The target is an anti-sigma factor antagonist from Streptomyces.

Target sequence: MDSDDRREEHTKLRVSLGRHGGWTVASLAGEIDLLTVPGLRARLGDLLADHGGRPRVIIDLGAVTFCDAHGLSALIGVHHTAARRGGTVRLVVPQGRVRTILRITRPTHNLQVHDTLNDALTVDPA

Starting minibinder sequence: SLFNGLLIPVAFLTPFGDDDGDDEDDYYEYHIVYEPLTKEEAEAIENNPNDYEEVVRKILRKKAKKYPPSPYTEFLIEMGARSFAKYVNYLAQ

Structure prediction before any mutation:
């Protein structure tokens, strides 16, 4: 166990990876805040880099219980990075204040915010 | 002080109006500015270890007055206070 593991455990954000229908699904659980965002940015950056081309990523916030200003900035940034590489990021965000902020902030093209993972998976092929 | 000069993020939204009229309502641009705590602010936090969130909220509300308000200003203040209070609590361990 090293300091990075202890820091992630202390800050209580889990990132679980899966693949569904050509999409990489990053399922987030817990809190996105000043303590957890640096690890989250690094993890999402690695996901985008591992695609080797045009990333196809769904970020599922269904189990996220808190998201602060840095978390919002990180989600917007991942979208921009994927778009620059010709890829697609879809977000699964439950109804609430985070979803509202994401929808009213000027997004770049193709930022899609869905209610459920199933909705995000069933939109047009990437 | 333990927290003197520590940077606190202040989040706010500025209008990004659609004056071409081709579709929807106004949008916002999202900003974060990092400000140092003053000596007085750091001491206020240190002297109230059971009330970090409330103390930070008051600090953030005062700092937020420097930036344009929006319908979401109070929500952003509450979000920031909760996050920063957790951070200073972690540092105090």
């Amino acid at each position: 166990m090293d300091s990075d593991d202890r820091r992630e455990e202390h800050t209580k954000l889990r990132v679980s990876l899966g693949r569904h229908g050509g999409w990489t699904v990053a399922s987030l659980a817990g809190e996105i805040d000043l303590l957890t965002v640096p690890g989250l940015r690094a993890r999402l950056g690695d996901l985008l880099a591992d695609h080797g081309g045009r990333p196809r990523v769904i970020i599922d916030l269904g189990a996220v219980t808190f998201c602060d200003a840095h978390g919002l900035s990180a989600l917007i940034g991942v979208h921009h990075t994927a778009a620059r590489r010709g890829g697609t990021v879809r977000l699964v965000v439950p109804q609430g204040r985070v979803r509202t902020i994401l929808r009213i902030t000027r997004p770049t093209h193709n930022l899609q915010v869905h209610d459920t993972l199933n909705d995000a998976l069933t939109v047009d092929p990437a | 002080s333990l927290f003197n000069g520590l940077l606190i993020p202040v989040a706010f939204l500025t209008p990004f109006g659609d004056d071409d009229g081709d579709d929807e309502d106004d949008y916002y641009e999202y900003h974060i500015v990092y400000e140092p705590l003053t000596k007085e602010e750091a001491e206020a936090i240190e002297n109230n270890p059971n009330d970090y969130e409330e103390v930070v909220r008051k600090i953030l509300r005062k700092k937020a007055k420097k930036y344009p308000p929006s319908p979401y200003t109070e929500f952003l203040i509450e979000m920031g206070a909760r996050s920063f209070a957790k951070y200073v609590n972690y540092l105090a361990q």

All structures and binding effects described here are computed predictions, not experimental measurements.

## Step 1: F16Y+G80Q

With F16Y+G80Q, predicted binding is greatly improved. Binder loop position 16 lies against target R106 with either ring. In helix 3, G80 has no steady target contact, whereas Q80 rests on target A69 and hydrogen-bonds to its backbone. That new contact is the likelier source of the gain, although the mutations are not tested separately. The variant becomes the parent sequence.

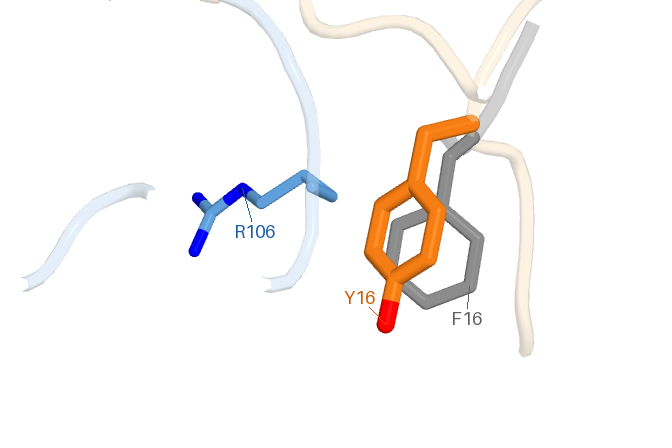
F16Y beside target R106, with the old side chain in gray, the new one in orange and the target in blue. Here and below, any dashes link polar atoms that lie close in one sampled model; only those that persist from model to model count as bonds in the text.

## Step 2: Q80A+K86R

Q80A+K86R, both in helix 3, scores below the parent sequence and is dropped. Alanine cannot make glutamine's hydrogen bond and loses touch with target A69. Binder R86 keeps lysine's salt bridges to target E31 and D33, but comes near the like charge of target K12. Binder loop contacts also shift from target R106 to P107 and T108. Either mutation could be responsible.

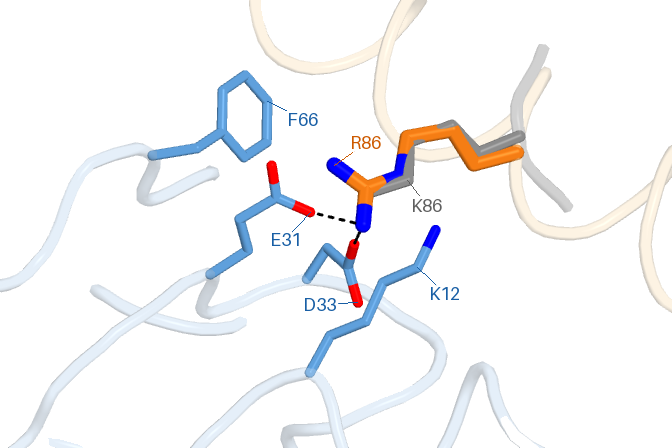
K86R with target K12, E31, D33 and F66.

## Step 3: S83A+K86R

Predicted affinity decreases with S83A+K86R, so the parent sequence stays. In helix 3, binder S83 hydrogen-bonds to target D68 and the backbone of L34. Alanine still touches target F66 and D68 but lacks the hydroxyl for those bonds. Binder R86 now meets target F66 and pairs with E31, giving up D33. The lost polar contacts plausibly explain the decrease.

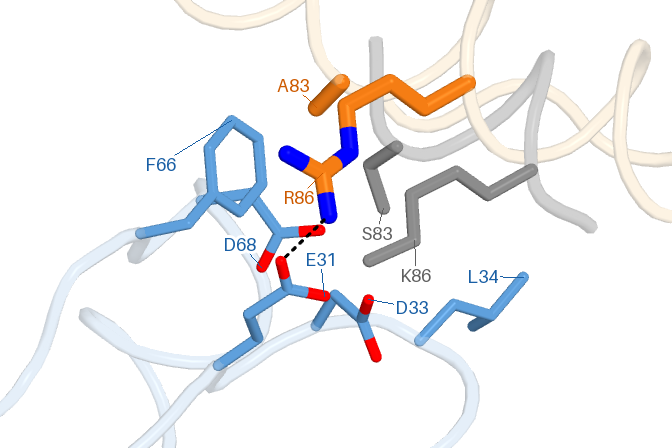
S83A+K86R with target E31, D33, L34, F66 and D68.

## Step 4: E29R+Y90W

E29R+Y90W leaves predicted binding essentially unchanged. In strand 2, binder E29 only grazes target R106, while R29 lies against T108. In helix 3, the larger W90 keeps tyrosine's contact with target L35 and adds packing and a backbone hydrogen bond with R7. Contacts with target R106 are lost elsewhere, perhaps offsetting these additions. Neither mutation is kept.

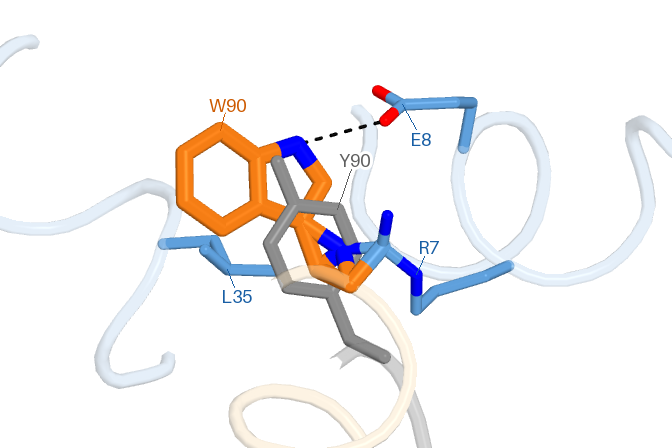
Y90W with target R7, E8 and L35.

## Step 5: Y30F+F75L+K86R

Y30F+F75L+K86R scores about level with the parent sequence and is not adopted. In strand 2, F30 loses tyrosine's hydrogen bond to the target A69 backbone, but still covers A69 and L72 and also reaches S73. In helix 3, L75 touches target R97 and I101 as phenylalanine does, and R86 again pairs with target E31 but not D33. Neither the hydroxyl at binder position 30 nor the ring at 75 appears essential.

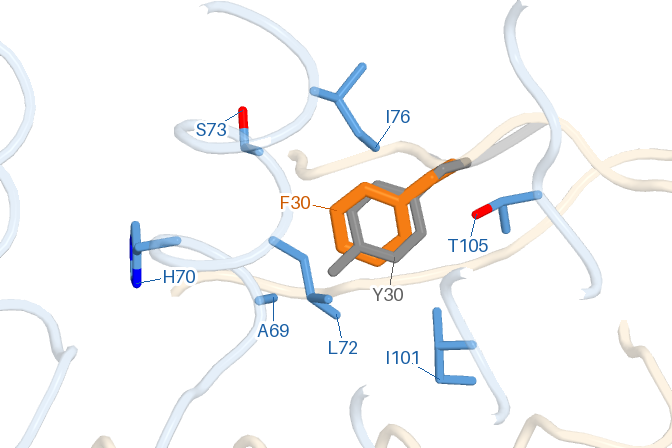
Y30F among target residues including A69, L72, S73 and I101.

## Step 6: A11W+Q80L

The A11W+Q80L variant is predicted to bind more weakly. In strand 1, binder A11 hardly reaches target A69, whereas tryptophan spreads over D68, A69 and L72. Binder L80, close to glutamine in size but nonpolar, loses the hydrogen bond to target A69 and only brushes D68 and H70. The added packing may fail to replace that bond, or the bulky ring may crowd the site. Both mutations are discarded.

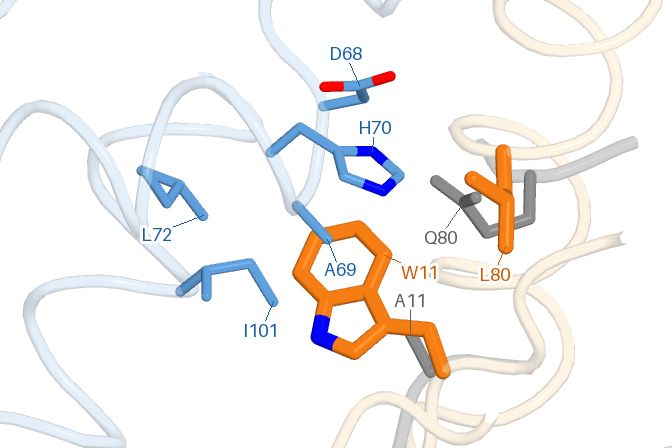
A11W+Q80L with target D68, A69, H70, L72 and I101.

## Step 7: Y28V+I32Y

Y28V+I32Y, both in strand 2, is predicted to diminish binding. Binder V28 retains the packing against target I104 and the main-chain hydrogen bonds with I104 and R106. Binder Y32 keeps isoleucine's contacts with target A69 and H70 and adds a hydrogen bond to H70, which in turn loses touch with binder P9. These contacts do not clearly explain the result. The parent sequence is retained.

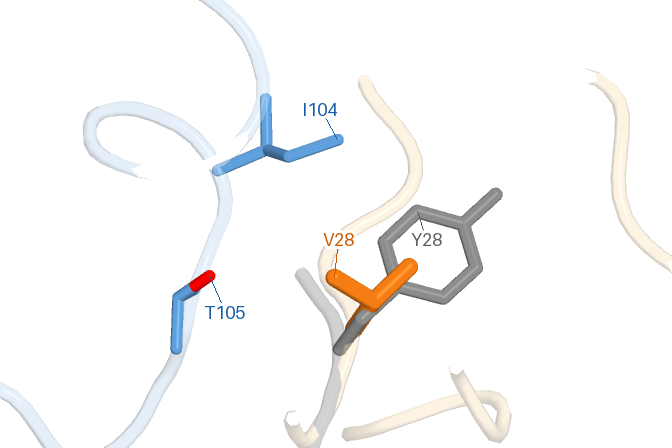
Y28V beside target I104 and T105.

## Step 8: Y28F+K86Y+Y87F

Predicted affinity increases with Y28F+K86Y+Y87F, which becomes the parent sequence. Binder F28 keeps its packing and main-chain bond with target I104, but loses the bond to R106. In helix 3, Y86 exchanges lysine's salt bridges with target E31 and D33 for contact with L35, while F87 covers target L34 and L35 as tyrosine does. A more hydrophobic surface may suit these leucines, but no single mutation can be credited.

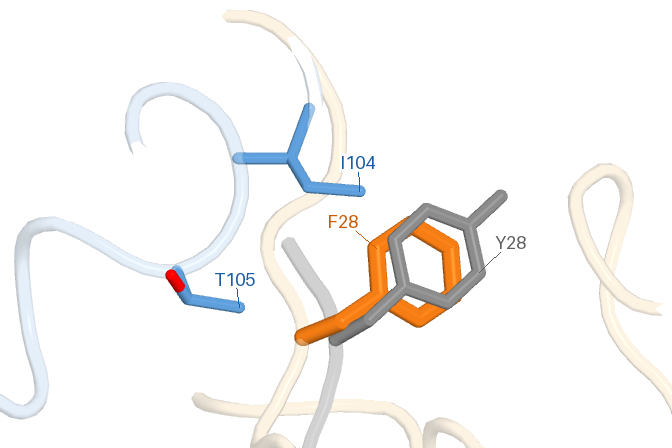
Y28F beside target I104 and T105.

## Step 9: M79D+F87Y

With M79D+F87Y, predicted binding is reduced. In helix 3, binder M79 spans target F66, D68, A69 and L72. The shorter aspartate keeps only F66, though it gains a salt bridge to target R97. Binder Y87 still covers target L34 and L35. Lost packing and a negative charge near target D68 make M79D the likelier cause. Neither mutation carries forward.

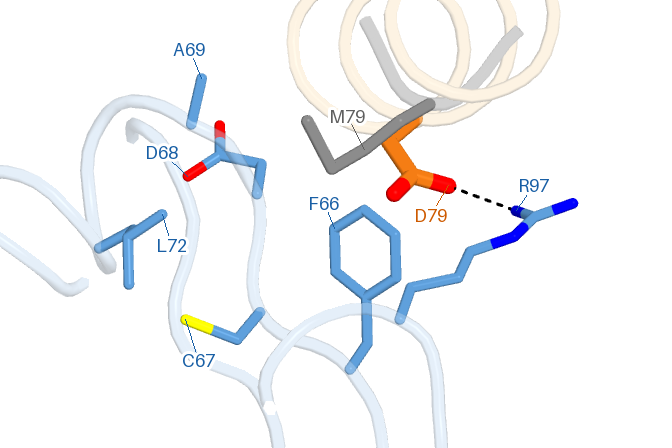
M79D with target F66, C67, D68, A69, L72 and R97.

## Step 10: P9F+Y27L+L91D

P9F+Y27L+L91D scores far below the parent sequence and is dropped. Before mutation, binder P9 in strand 1 touches target L34, loop residue Y27 lies against target I104 and P107, and L91 in helix 3 has no lasting target contact. The variant cannot be placed reliably on the target, so its contacts are unknown. The mutations could disturb the interface, the binder's own fold, or both.

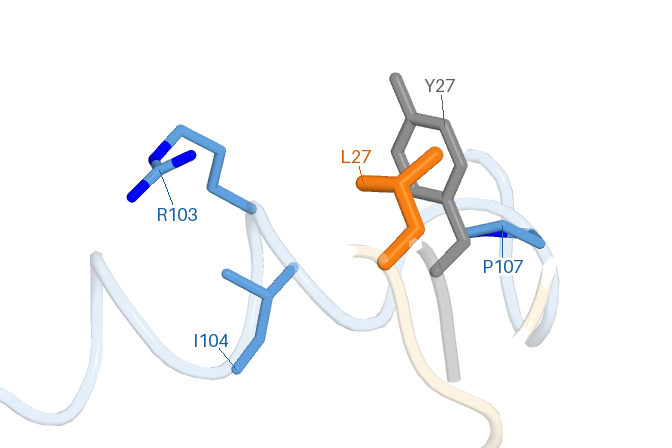
Y27L with target R103, I104 and P107.

## Step 11: I32D+Y34T+Q80K

Predicted affinity decreases sharply with I32D+Y34T+Q80K. In strand 2, D32 gives up most of isoleucine's contact with target A69 and H70, and the short T34 loses tyrosine's packing and hydrogen bond with target H70. Binder K80 merely skims target D68 and A69, and neither it nor binder Y30 bonds to the A69 backbone. Together, the mutations appear to loosen the hold on this whole patch, and none is kept.

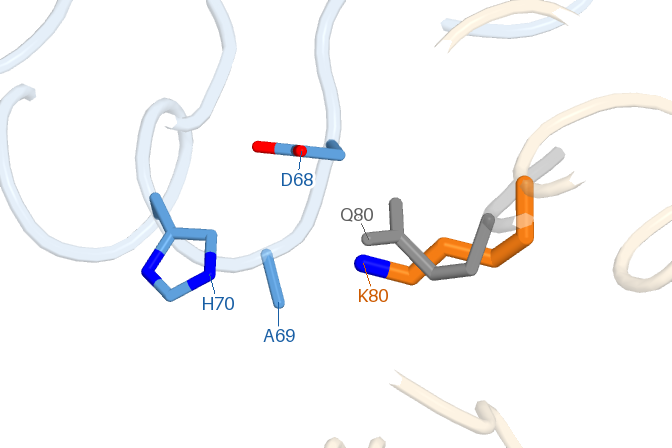
Q80K with target D68, A69 and H70.

## Step 12: F28Y+Y30M+Q80K

The F28Y+Y30M+Q80K variant is predicted to bind much more weakly. Binder Y28 keeps the main-chain bond with target I104 but not the packing. Binder M30 touches target A69 and I101, losing tyrosine's hydrogen bond and its contacts with target L72, S73 and I76. Binder K80 trades the bond to target A69 for a salt bridge with D68, which apparently cannot make up for the combined losses. The parent sequence stands.

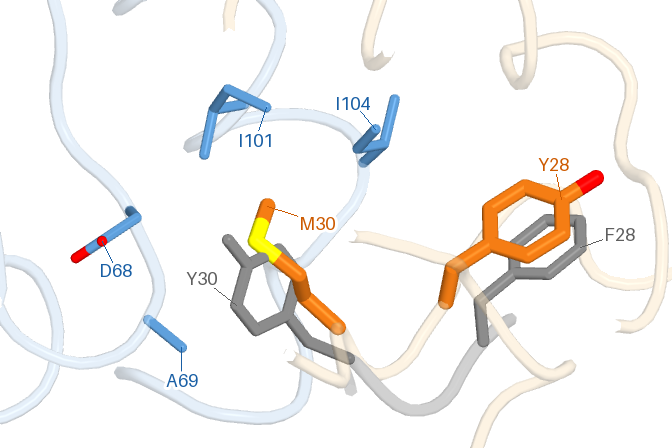
F28Y+Y30M with target D68, A69, I101 and I104, the old binder superimposed on the new pose.

## Step 13: F28M+Q80D+A92S

F28M+Q80D+A92S greatly reduces predicted binding and is set aside. In the parent sequence, F28 holds target I104, Q80 bonds to target A69, and A92, near the end of helix 3, has no steady target partner. No dependable bound structure emerges for the variant. Aspartate may be a poor substitute at position 80, being shorter than glutamine and negatively charged near target D68, but its effect is not isolated.

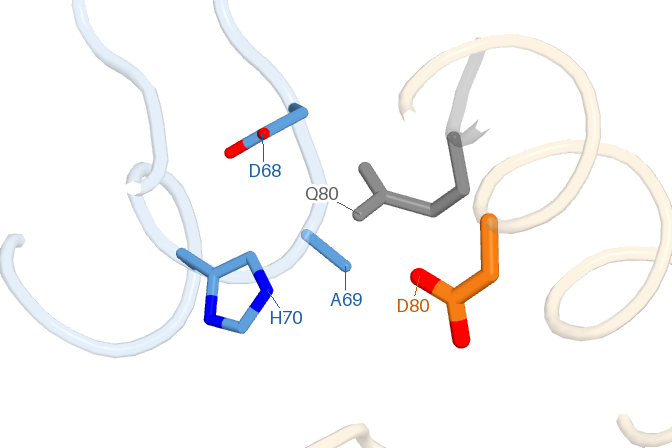
Q80D with target D68, A69 and H70.

## Step 14: Y30L+F75I+Y86K

Y30L+F75I+Y86K is predicted to boost binding and gives the new parent sequence. Binder L30 touches just target L72 and S73, without tyrosine's hydrogen bond, and I75 preserves the contacts with target R97 and I101. Binder K86 leaves target L35 and restores the salt bridges to E31 and D33. Those bridges may help, or the smaller aliphatic side chains may fit the target's helices better. Since step 8 improves while removing this lysine, it cannot simply be given the credit.

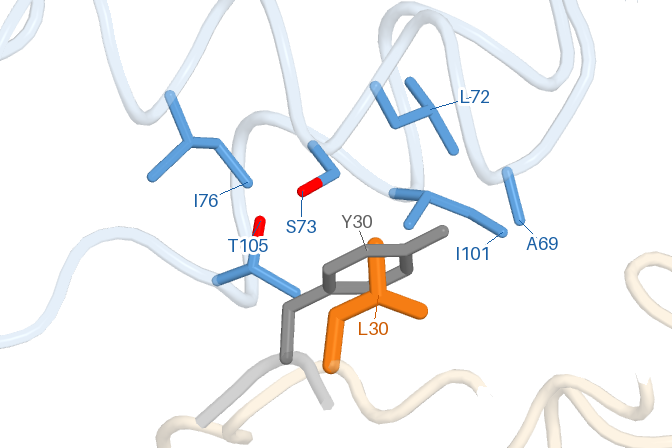
Y30L with target A69, L72, S73, I76, I101 and T105.

## Step 15: D22L+Y90R

Predicted affinity holds about steady with D22L+Y90R. Binder loop residue D22 has no regular target contact, whereas leucine reaches target R106. Binder R90 keeps tyrosine's contact with target L35 and adds R7, but binder F87 loses its own contact with L35. The new contacts seem to bring no net benefit, and the parent sequence stays.

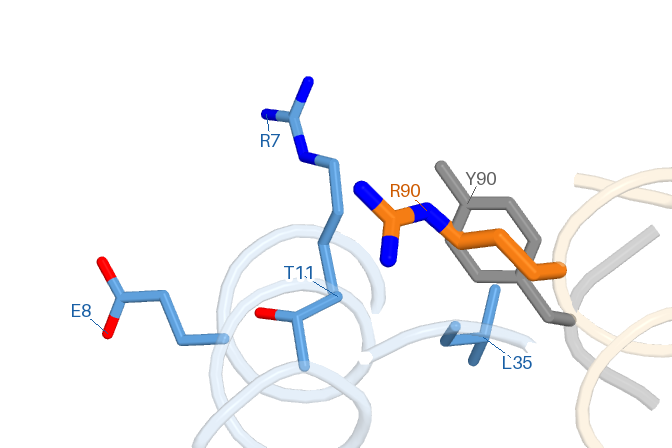
Y90R with target R7, E8, T11 and L35.

## Step 16: D22I+F87Y

With D22I+F87Y, predicted binding is about the same. Binder position 22 has no steady hold on the target with either side chain, and either ring at 87 covers target L34 and L35. The hydroxyl thus seems tolerated, which supports M79D as the main liability in step 9. Neither mutation is adopted.

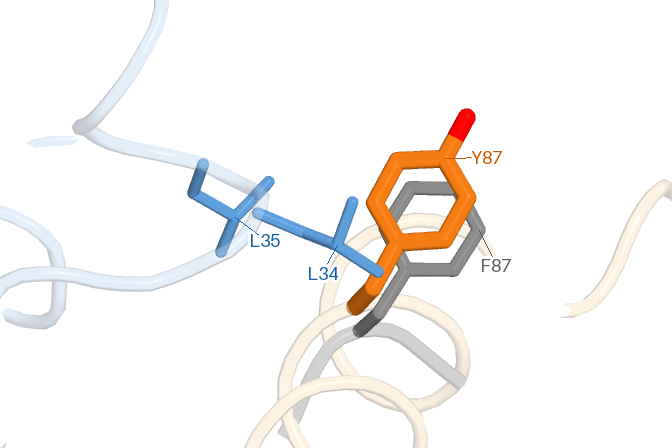
F87Y beside target L34 and L35.

## What the predictions favor

The best design is the step 14 variant, which is predicted to bind far more tightly than the start. It carries F16Y+Y28F+Y30L+F75I+G80Q+Y87F, with position 86 back to lysine.

Final sequence: SLFNGLLIPVAFLTPYGDDDGDDEDDYFELHIVYEPLTKEEAEAIENNPNDYEEVVRKILRKKAKKYPPSPYTEILIEMQARSFAKFVNYLAQ

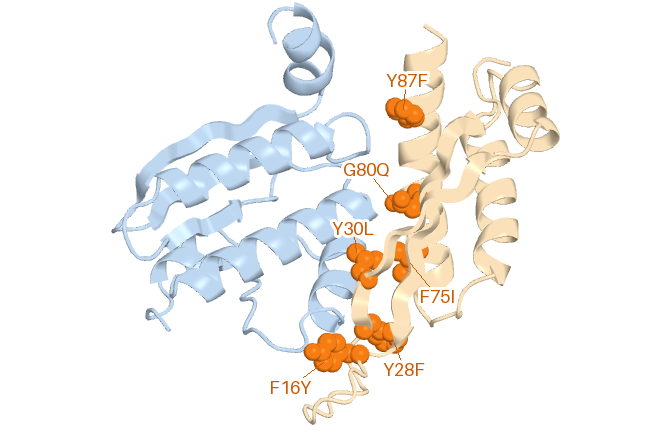
The final complex, with the target in pale blue, the binder in pale orange and side chains that differ from the start as orange spheres.

Binder helix 3 and strand 2 carry most of the modelled interface. In the helix, the predictions favor glutamine at 80, bonded to the target A69 backbone. Every variant replacing it, whether with alanine, leucine, lysine or aspartate, scores lower, though each has other mutations too. They also favor methionine at 79 against target L72 and serine at 83 for hydrogen bonds with target D68 and L34. Lysine at 86 complements target E31 and D33, although tyrosine is workable. Either phenylalanine or tyrosine at 87 suits target L34 and L35, position 75 accepts several hydrophobic side chains, and position 90 is permissive.

In strand 2, the favored pattern is an aromatic residue at 28, paired through its backbone with target I104, a hydrophobic residue such as leucine at 30 against target L72 and S73, and binder I32 and Y34 around target A69 and H70. The predictions argue against introducing charge at binder positions 32, 79 and 80, and suggest caution with extra bulk at 11 and 32. Additional contacts from binder positions 22 and 90 bring no predicted gain in the combinations tried.